A binder that settles on the strands of a β-sheet must satisfy several kinds of chemistry at once: hydrophobic side chains that favor burial, backbone groups that need hydrogen-bond partners, and charges that are costly to remove from water. The secretion system C-terminal sorting domain-containing protein from Nonlabens posed this problem to a nanobody, with a site where aromatic and aliphatic residues lay among basic ones. All structures here were computed, so every effect on binding is a prediction rather than a measurement.

Target: MKILILSFLLGVMGFSSNAIPLEQPTTVHFQLVQKPEKMTLLANPIKDGTLKLSFEHVRSESVNVVIINSLGKRVFESKRSLNNQTQVFDVSSLASGIYFLRVNTDQSNFVKKLIVQ

Starting nanobody: QVQLQESGGGLVQAGGSLKLSCTASGLISDLDAMGWFRQIARKKREFVASIRLSDGSTNYLDSVKGRFIISRDDAKNTLYLQMNSLKPEDTAVYYCAATEVWLFPGDSGWYSYWGQGTQVTVSS

In silico complex, binder last:
Amino acid sequence: MKILILSFLLGVMGFSSNAIPLEQPTTVHFQLVQKPEKMTLLANPIKDGTLKLSFEHVRSESVNVVIINSLGKRVFESKRSLNNQTQVFDVSSLASGIYFLRVNTDQSNFVKKLIVQ
Amino acid sequence: QVQLQESGGGLVQAGGSLKLSCTASGLISDLDAMGWFRQIARKKREFVASIRLSDGSTNYLDSVKGRFIISRDDAKNTLYLQMNSLKPEDTAVYYCAATEVWLFPGDSGWYSYWGQGTQVTVSS
Repeated sequence: MKILILSFLLGVMGFSSNAIPLEQPTTVHFQLVQKPEKMTLLANPIKDGTLKLSFEHVRSESVNVVIINSLGKRVFESKRSLNNQTQVFDVSSLASGIYFLRVNTDQSNFVKKLIVQ
Repeated sequence: QVQLQESGGGLVQAGGSLKLSCTASGLISDLDAMGWFRQIARKKREFVASIRLSDGSTNYLDSVKGRFIISRDDAKNTLYLQMNSLKPEDTAVYYCAATEVWLFPGDSGWYSYWGQGTQVTVSS
């Protein structure tokens, strides 16, 4: 997300003593100010085979979820429709261990160490 | 939450040098790596350099090896990029990035925290 600097230009007043006052243009560059996208991993370690993710201010319609095991192999992948709500994924096939979670939106990457018990 | 703030960008002549800085603040104890990426308008961010915080291991884009040096000052929580022998093709916005997972140091999709960017312009 980019925040554009609001530009405020005051024009140069050219004076002759009888001249029309120079109107100083005000240039306003509107920008859409947005709260940062946020993801919360609601439980870590995972003890019940469910990955629970909470999203706030996410503007994408979907997210990509990838889990990589300690050997670097992709062991879970899902694209999920999203509207700023909790998403739950069945990861009961994952053995106990340490994993690496990546969740991508159009604007953000959320990366966490994930522990499965 | 981690906040990253870059500084040190600017205009420099070809063959010159710049040193970029990136100060990290917030919940930085879980960070595993930091790095630099760069972006020319309308292109994907390009990996430049990374450093693993636990052991100081570094990785570089081939075209910057021998010219750029990534380093850090743990006492100041500051990452540096010393850029020497600059070329016009090094012109870009440079971003500091950080991740809790070092396995993919050159993949921007595995970095969660990003600065606002600092412009580097190298004139002929």

Numbering runs sequentially along each chain, not by an antibody scheme. The starting nanobody met the target through its CDR3 loop, where all the substitutions lay. Each variant was made from, and compared with, the best design so far, called the parent.

## W102Y

Binder W102 had no steady contact with the target. Under W102Y, predicted binding improved, and the variant became the parent. The pose shifted, but the tyrosine found no lasting partner either, so direct contacts did not explain the gain.

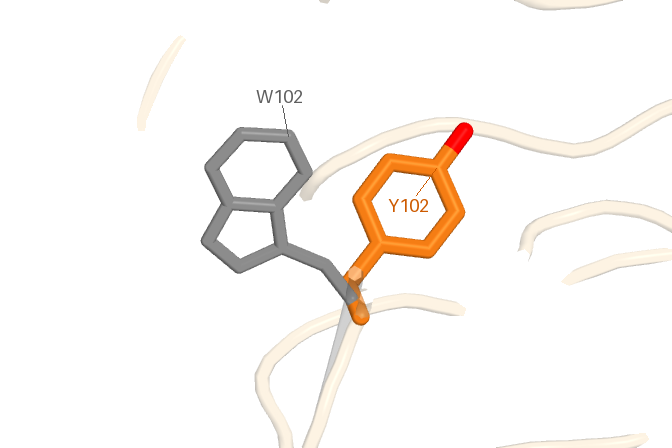
W102Y, with the old binder laid onto the new pose and no target residue near enough to draw; close-ups show old side chains in gray, new ones in orange and target residues in blue. Throughout, dashed lines are the polar contacts of just the one model drawn; the text goes by what most predictions agree on, which may be fewer bonds.

## W110F

Binder W110 lay against target I68, F100, R102 and V111. With W110F, the modelled hold on the target loosened sharply. In a shifted pose, the phenylalanine kept I68, R102 and V111 but lost F100, while binder F104 met target G72. The smaller ring apparently could not span the surface that the indole had covered.

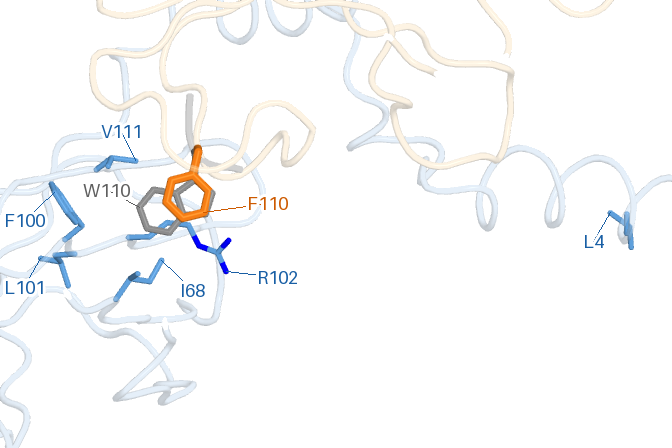
W110F beside target I68, F100, L101, R102 and V111.

## T99L

Binder T99 only grazed target V111. The T99L variant was predicted to bind much more loosely than the parent. The leucine made no steady contact, and the pose moved. So faint a lost contact hardly accounted for the result; threonine may have helped shape the loop.

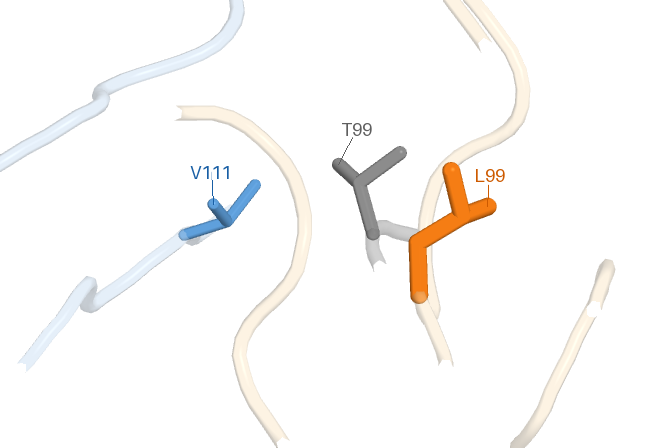
T99L near target V111.

## D107Y

Binder D107 formed a salt bridge with target R102. Computed binding under D107Y was severely impaired. The tyrosine had no stable partner, the pose shifted, and binder G109 lost its backbone hydrogen bond to target N104. Replacing a small anion with a bulky ring probably both removed an attraction and unsettled the neighboring backbone.

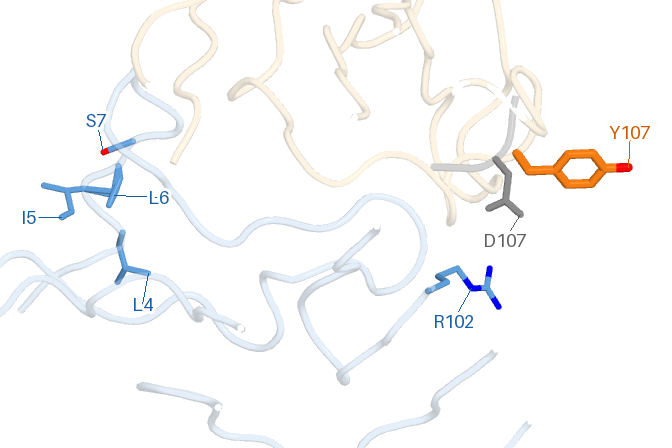
D107Y with target R102 and residues L4 to S7.

## W110Q

Binder W110 rested on the target's hydrophobic I68, F100 and V111, and on R102. With W110Q, the predicted hold weakened greatly. No reliable pose emerged, plausibly because a flexible amide was a poor replacement for a broad aromatic face.

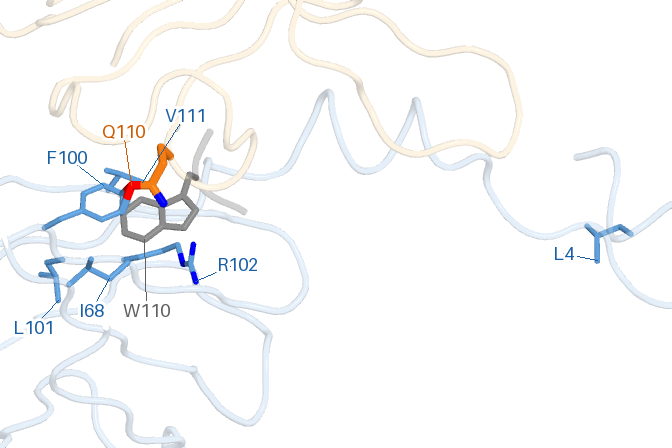
W110Q among target I68, F100, L101, R102 and V111.

## S108Q+G109R

Binder S108 and G109 made backbone hydrogen bonds to target N109 and N104, respectively. S108Q+G109R gave a tighter predicted binder than the parent and was carried forward. Both bonds survived a shift in pose, and the new arginine lay against target R102 despite their like charges. Arginines can stack their flat guanidinium groups, which may have offset the repulsion, but neither substitution was tested alone and the credit could not be assigned.

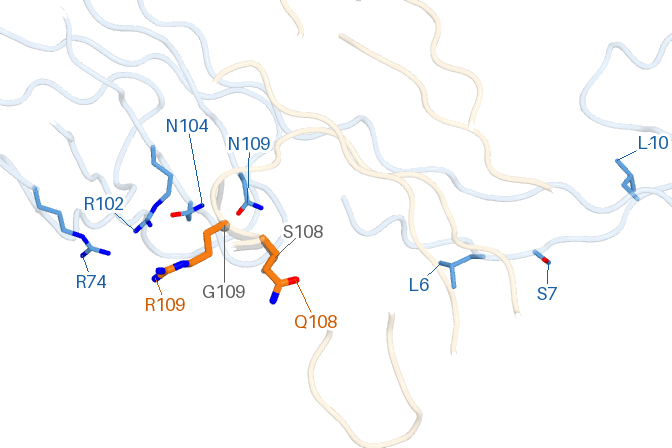
S108Q+G109R with nearby target residues, including R74, R102, N104 and N109.

## S112G

Binder S112 hydrogen-bonded to the backbone of target N109 and V111. Under S112G, predicted binding was essentially preserved, and the parent was retained. Glycine only brushed those residues, suggesting that the serine's bonds added little net stability, as often happens when water can supply equivalent ones.

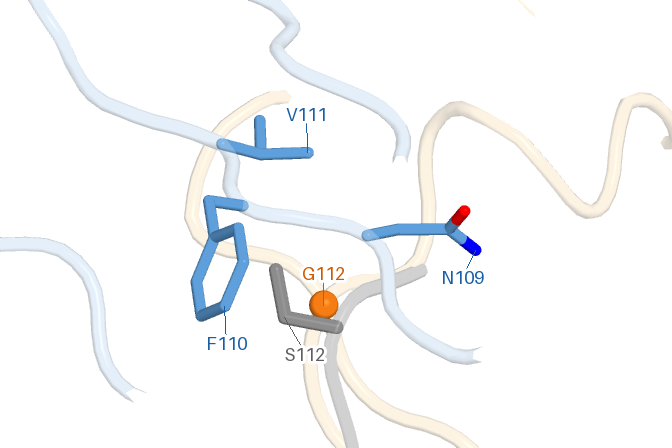
S112G beside target N109, F110 and V111.

## L103K+Y111K

Binder L103 contacted target I68 and F100, while binder Y111 made a backbone hydrogen bond to target N109. With L103K+Y111K, the computed hold slackened drastically. The complex could not be modelled with confidence. Adding lysines near a basic site may have been repulsive, although loss of either original side chain could also have been responsible.

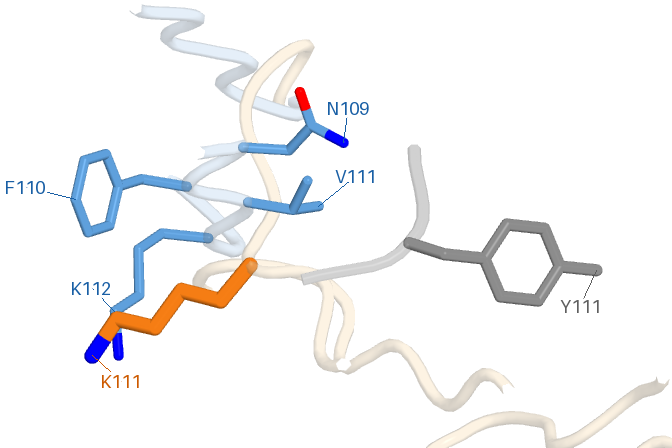
Y111K in the variant laid onto the earlier design's pose, with target N109, F110, V111 and K112.

## D107G

In this parent, binder D107 made only marginal contact with target R102. The D107G variant was a looser binder in the prediction. Glycine had no steady contact, though binder R109 now leaned on target N104. The aspartate may still have offered electrostatic attraction at a distance, or restrained the loop in a way glycine could not.

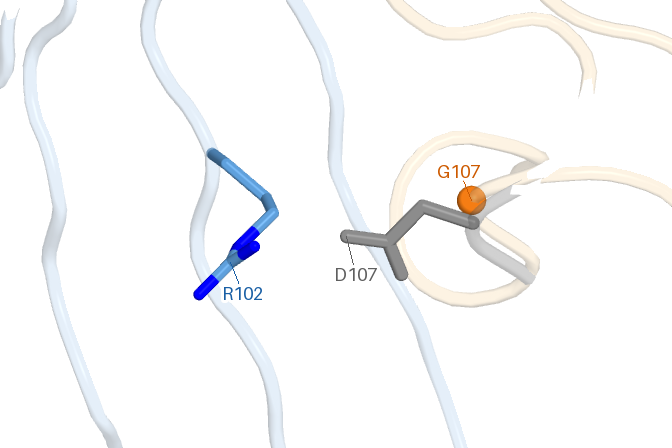
D107G near target R102.

## F104L+R109V

Binder F104 just reached target G72; binder R109 lay against target R102 and bonded through its backbone to target N104. Modelled binding under F104L+R109V was badly impaired. No dependable pose was found. Losing the arginine's packing was a possible cause, but its effect could not be separated from that of losing the phenyl ring.

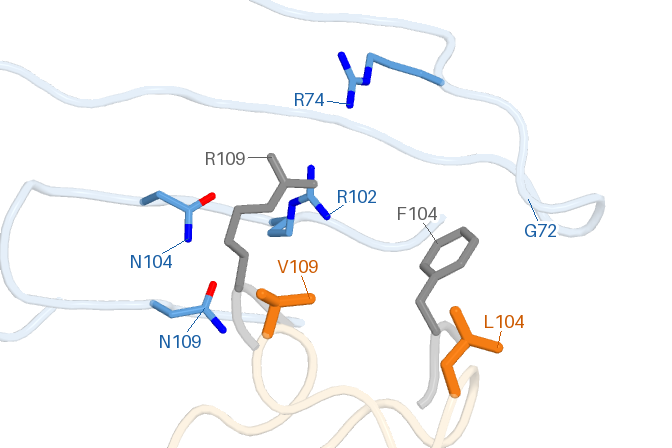
F104L+R109V with target G72, R74, R102, N104 and N109.

## W110E

Binder W110 still covered target I68, F100, R102 and V111. With W110E, the predicted hold became far weaker. The pose was left uncertain. Although glutamate could in principle pair with target R102, a carboxylate on this largely hydrophobic patch probably paid for desolvation while replacing little of the indole's packing.

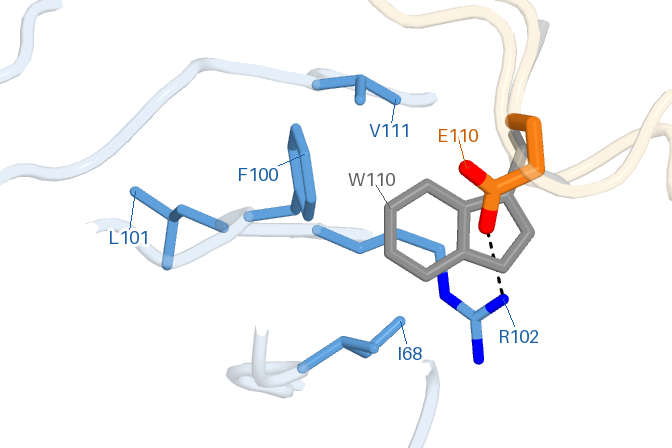
W110E among target I68, F100, L101, R102 and V111.

## S112L

Binder S112 sat within hydrogen-bonding distance of the target backbone at N109 and V111. S112L produced a much looser computed binder than the parent. No convincing pose remained. Because glycine had been tolerated, crowding by the leucine was a likelier cause than loss of the hydroxyl.

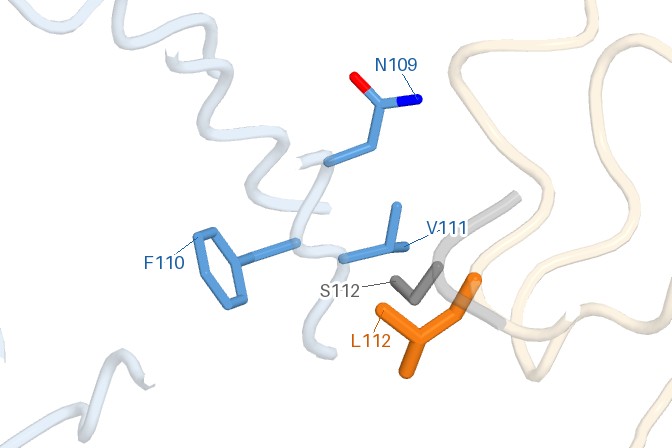
S112L beside target N109, F110 and V111.

## L103E

Binder L103 rested against target I68 and F100. Under L103E, predicted binding was roughly preserved, and the substitution was not kept. Glutamate retained F100 alone, while binder F104 picked up target I68 and binder W110 reached target L101; binder S112 lost its bond to target V111. The new packing, and perhaps an anion's affinity for a basic surface, may have balanced the losses.

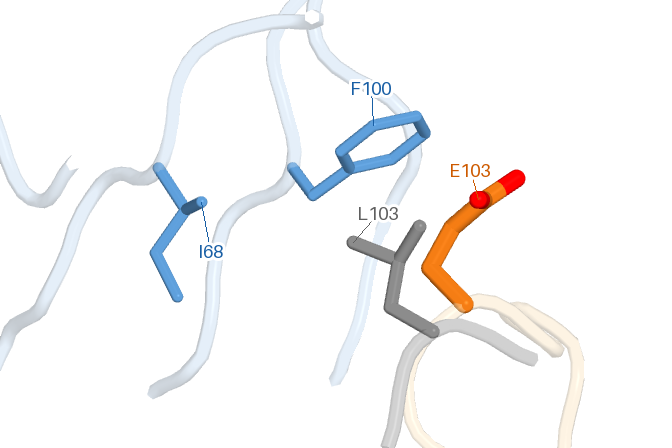
L103E with target I68 and F100.

## Y111G

Binder Y111 engaged target N109 through a backbone hydrogen bond. With Y111G, the modelled hold loosened greatly. The variant had no trustworthy pose. Glycine can make the same bond, so the contacts did not explain the loss; the tyrosine may have supported the loop, or glycine may have made it too flexible.

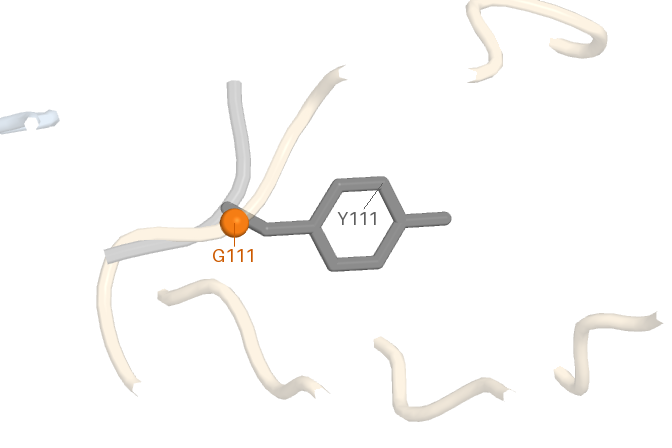
Y111G laid onto the earlier design's pose, with no target residue near enough to draw.

## L103H

Binder L103 spanned target I68 and F100. The L103H variant was expected to bind more loosely than the parent. Histidine touched I68 and G72 and hydrogen-bonded to the G72 backbone, and binder F104 also packed against both. The histidine had left target F100, however, which leucine and glutamate both contacted, suggesting that this contact was worth more than the new ones.

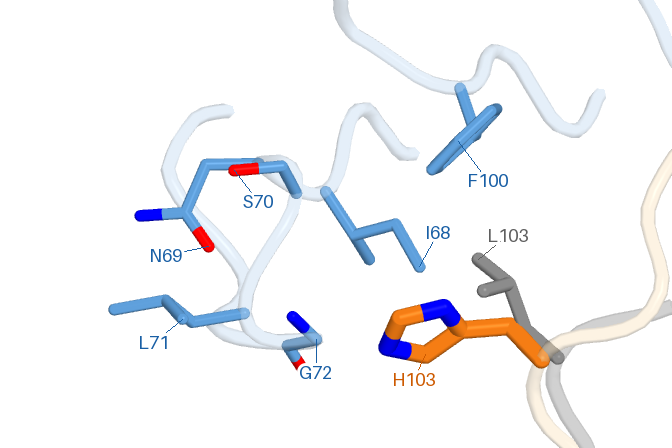
L103H with target F100 and residues I68 to G72.

## V101I

Binder V101 nestled against target F100, V111 and K112. Computed binding under V101I improved, and this variant became the parent. Isoleucine kept the same partners, and binder W110 gained target L101. The extra methylene probably filled the hydrophobic surface better, even though binder E100 lost its salt bridge to target K112 and binder S112 its bond to target V111.

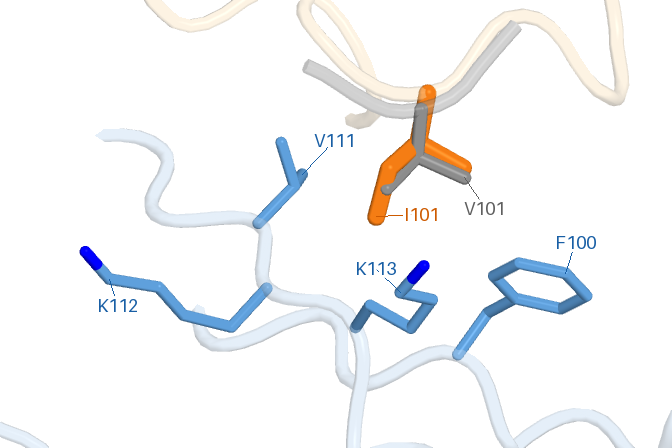
V101I against target F100, V111, K112 and K113.

## D107F

Binder D107 lay at the fringe of target R102. With D107F, the predicted hold fell steeply. The modelling settled on no clear pose. Both aromatic replacements had fared worse than glycine, albeit in different parents, suggesting a penalty for bulk on top of the lost charge.

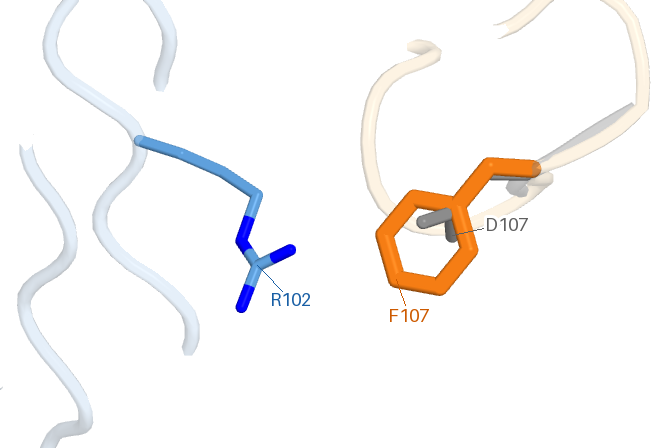
D107F laid onto the earlier design's pose, near target R102.

## T99I+W110N

Binder T99 lightly touched target V111, and binder W110 covered target I68, F100, L101, R102 and V111. T99I+W110N yielded a far looser predicted binder than the parent. Isoleucine made no steady contact, and asparagine offered only a hydrogen bond to target R102. The lost packing probably mattered, but both positions had been sensitive on their own, so either substitution could have contributed.

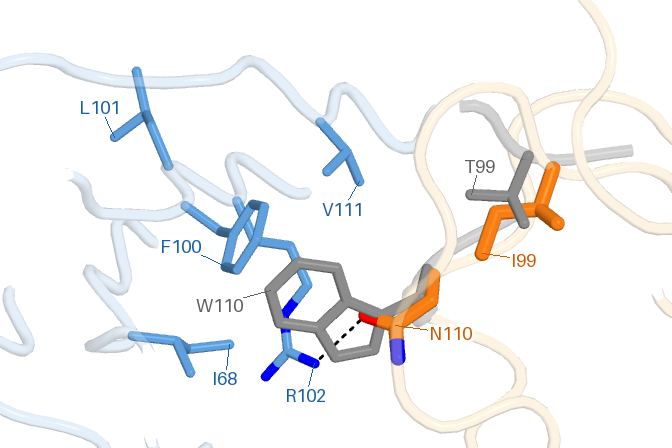
T99I+W110N with target I68, F100, L101, R102 and V111.

## What the site favored

The best design carried V101I+W102Y+S108Q+G109R. It was predicted to bind far better than the starting nanobody, with a confidently modelled interface.

Final nanobody: QVQLQESGGGLVQAGGSLKLSCTASGLISDLDAMGWFRQIARKKREFVASIRLSDGSTNYLDSVKGRFIISRDDAKNTLYLQMNSLKPEDTAVYYCAATEIYLFPGDQRWYSYWGQGTQVTVSS

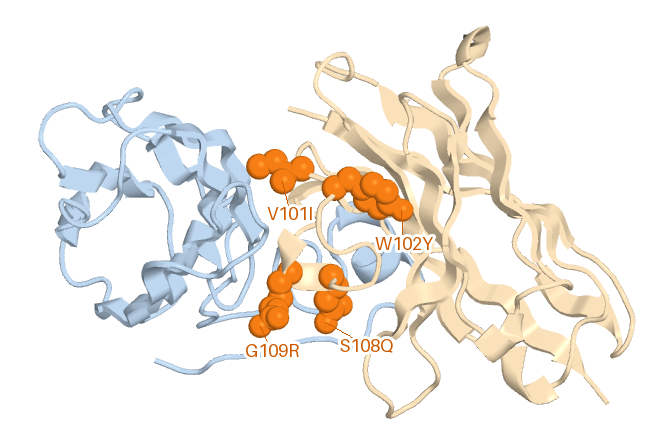
The final complex, with the target pale blue, the binder pale orange and side chains that differ from the start as orange spheres.

The predictions favored, above all, broad coverage of the target patch formed by I68, F100, L101, R102 and V111. Binder position 110 needed tryptophan among the residues tried. Position 101 preferred isoleucine to valine, and position 103 did best with leucine or glutamate, both of which reached target F100.

Alongside this core, binder Q108, R109 and Y111 made backbone hydrogen bonds to target N104 and N109. Binder R109 was accommodated near target R74 and R102, though favored only as a pair with Q108. Binder position 112 needed to stay small, and Y102, T99, D107 and the side chain of Y111 were worth keeping for reasons that direct contacts explained partly or not at all.

The models argued against smaller or polar residues at binder position 110, aromatics at 107, leucine at 99 or 112, histidine at 103, and glycine at 107 or 111. They also disfavored the pairs L103K+Y111K and F104L+R109V, and did not reward new hydrogen bonds that came at the expense of packing on target F100.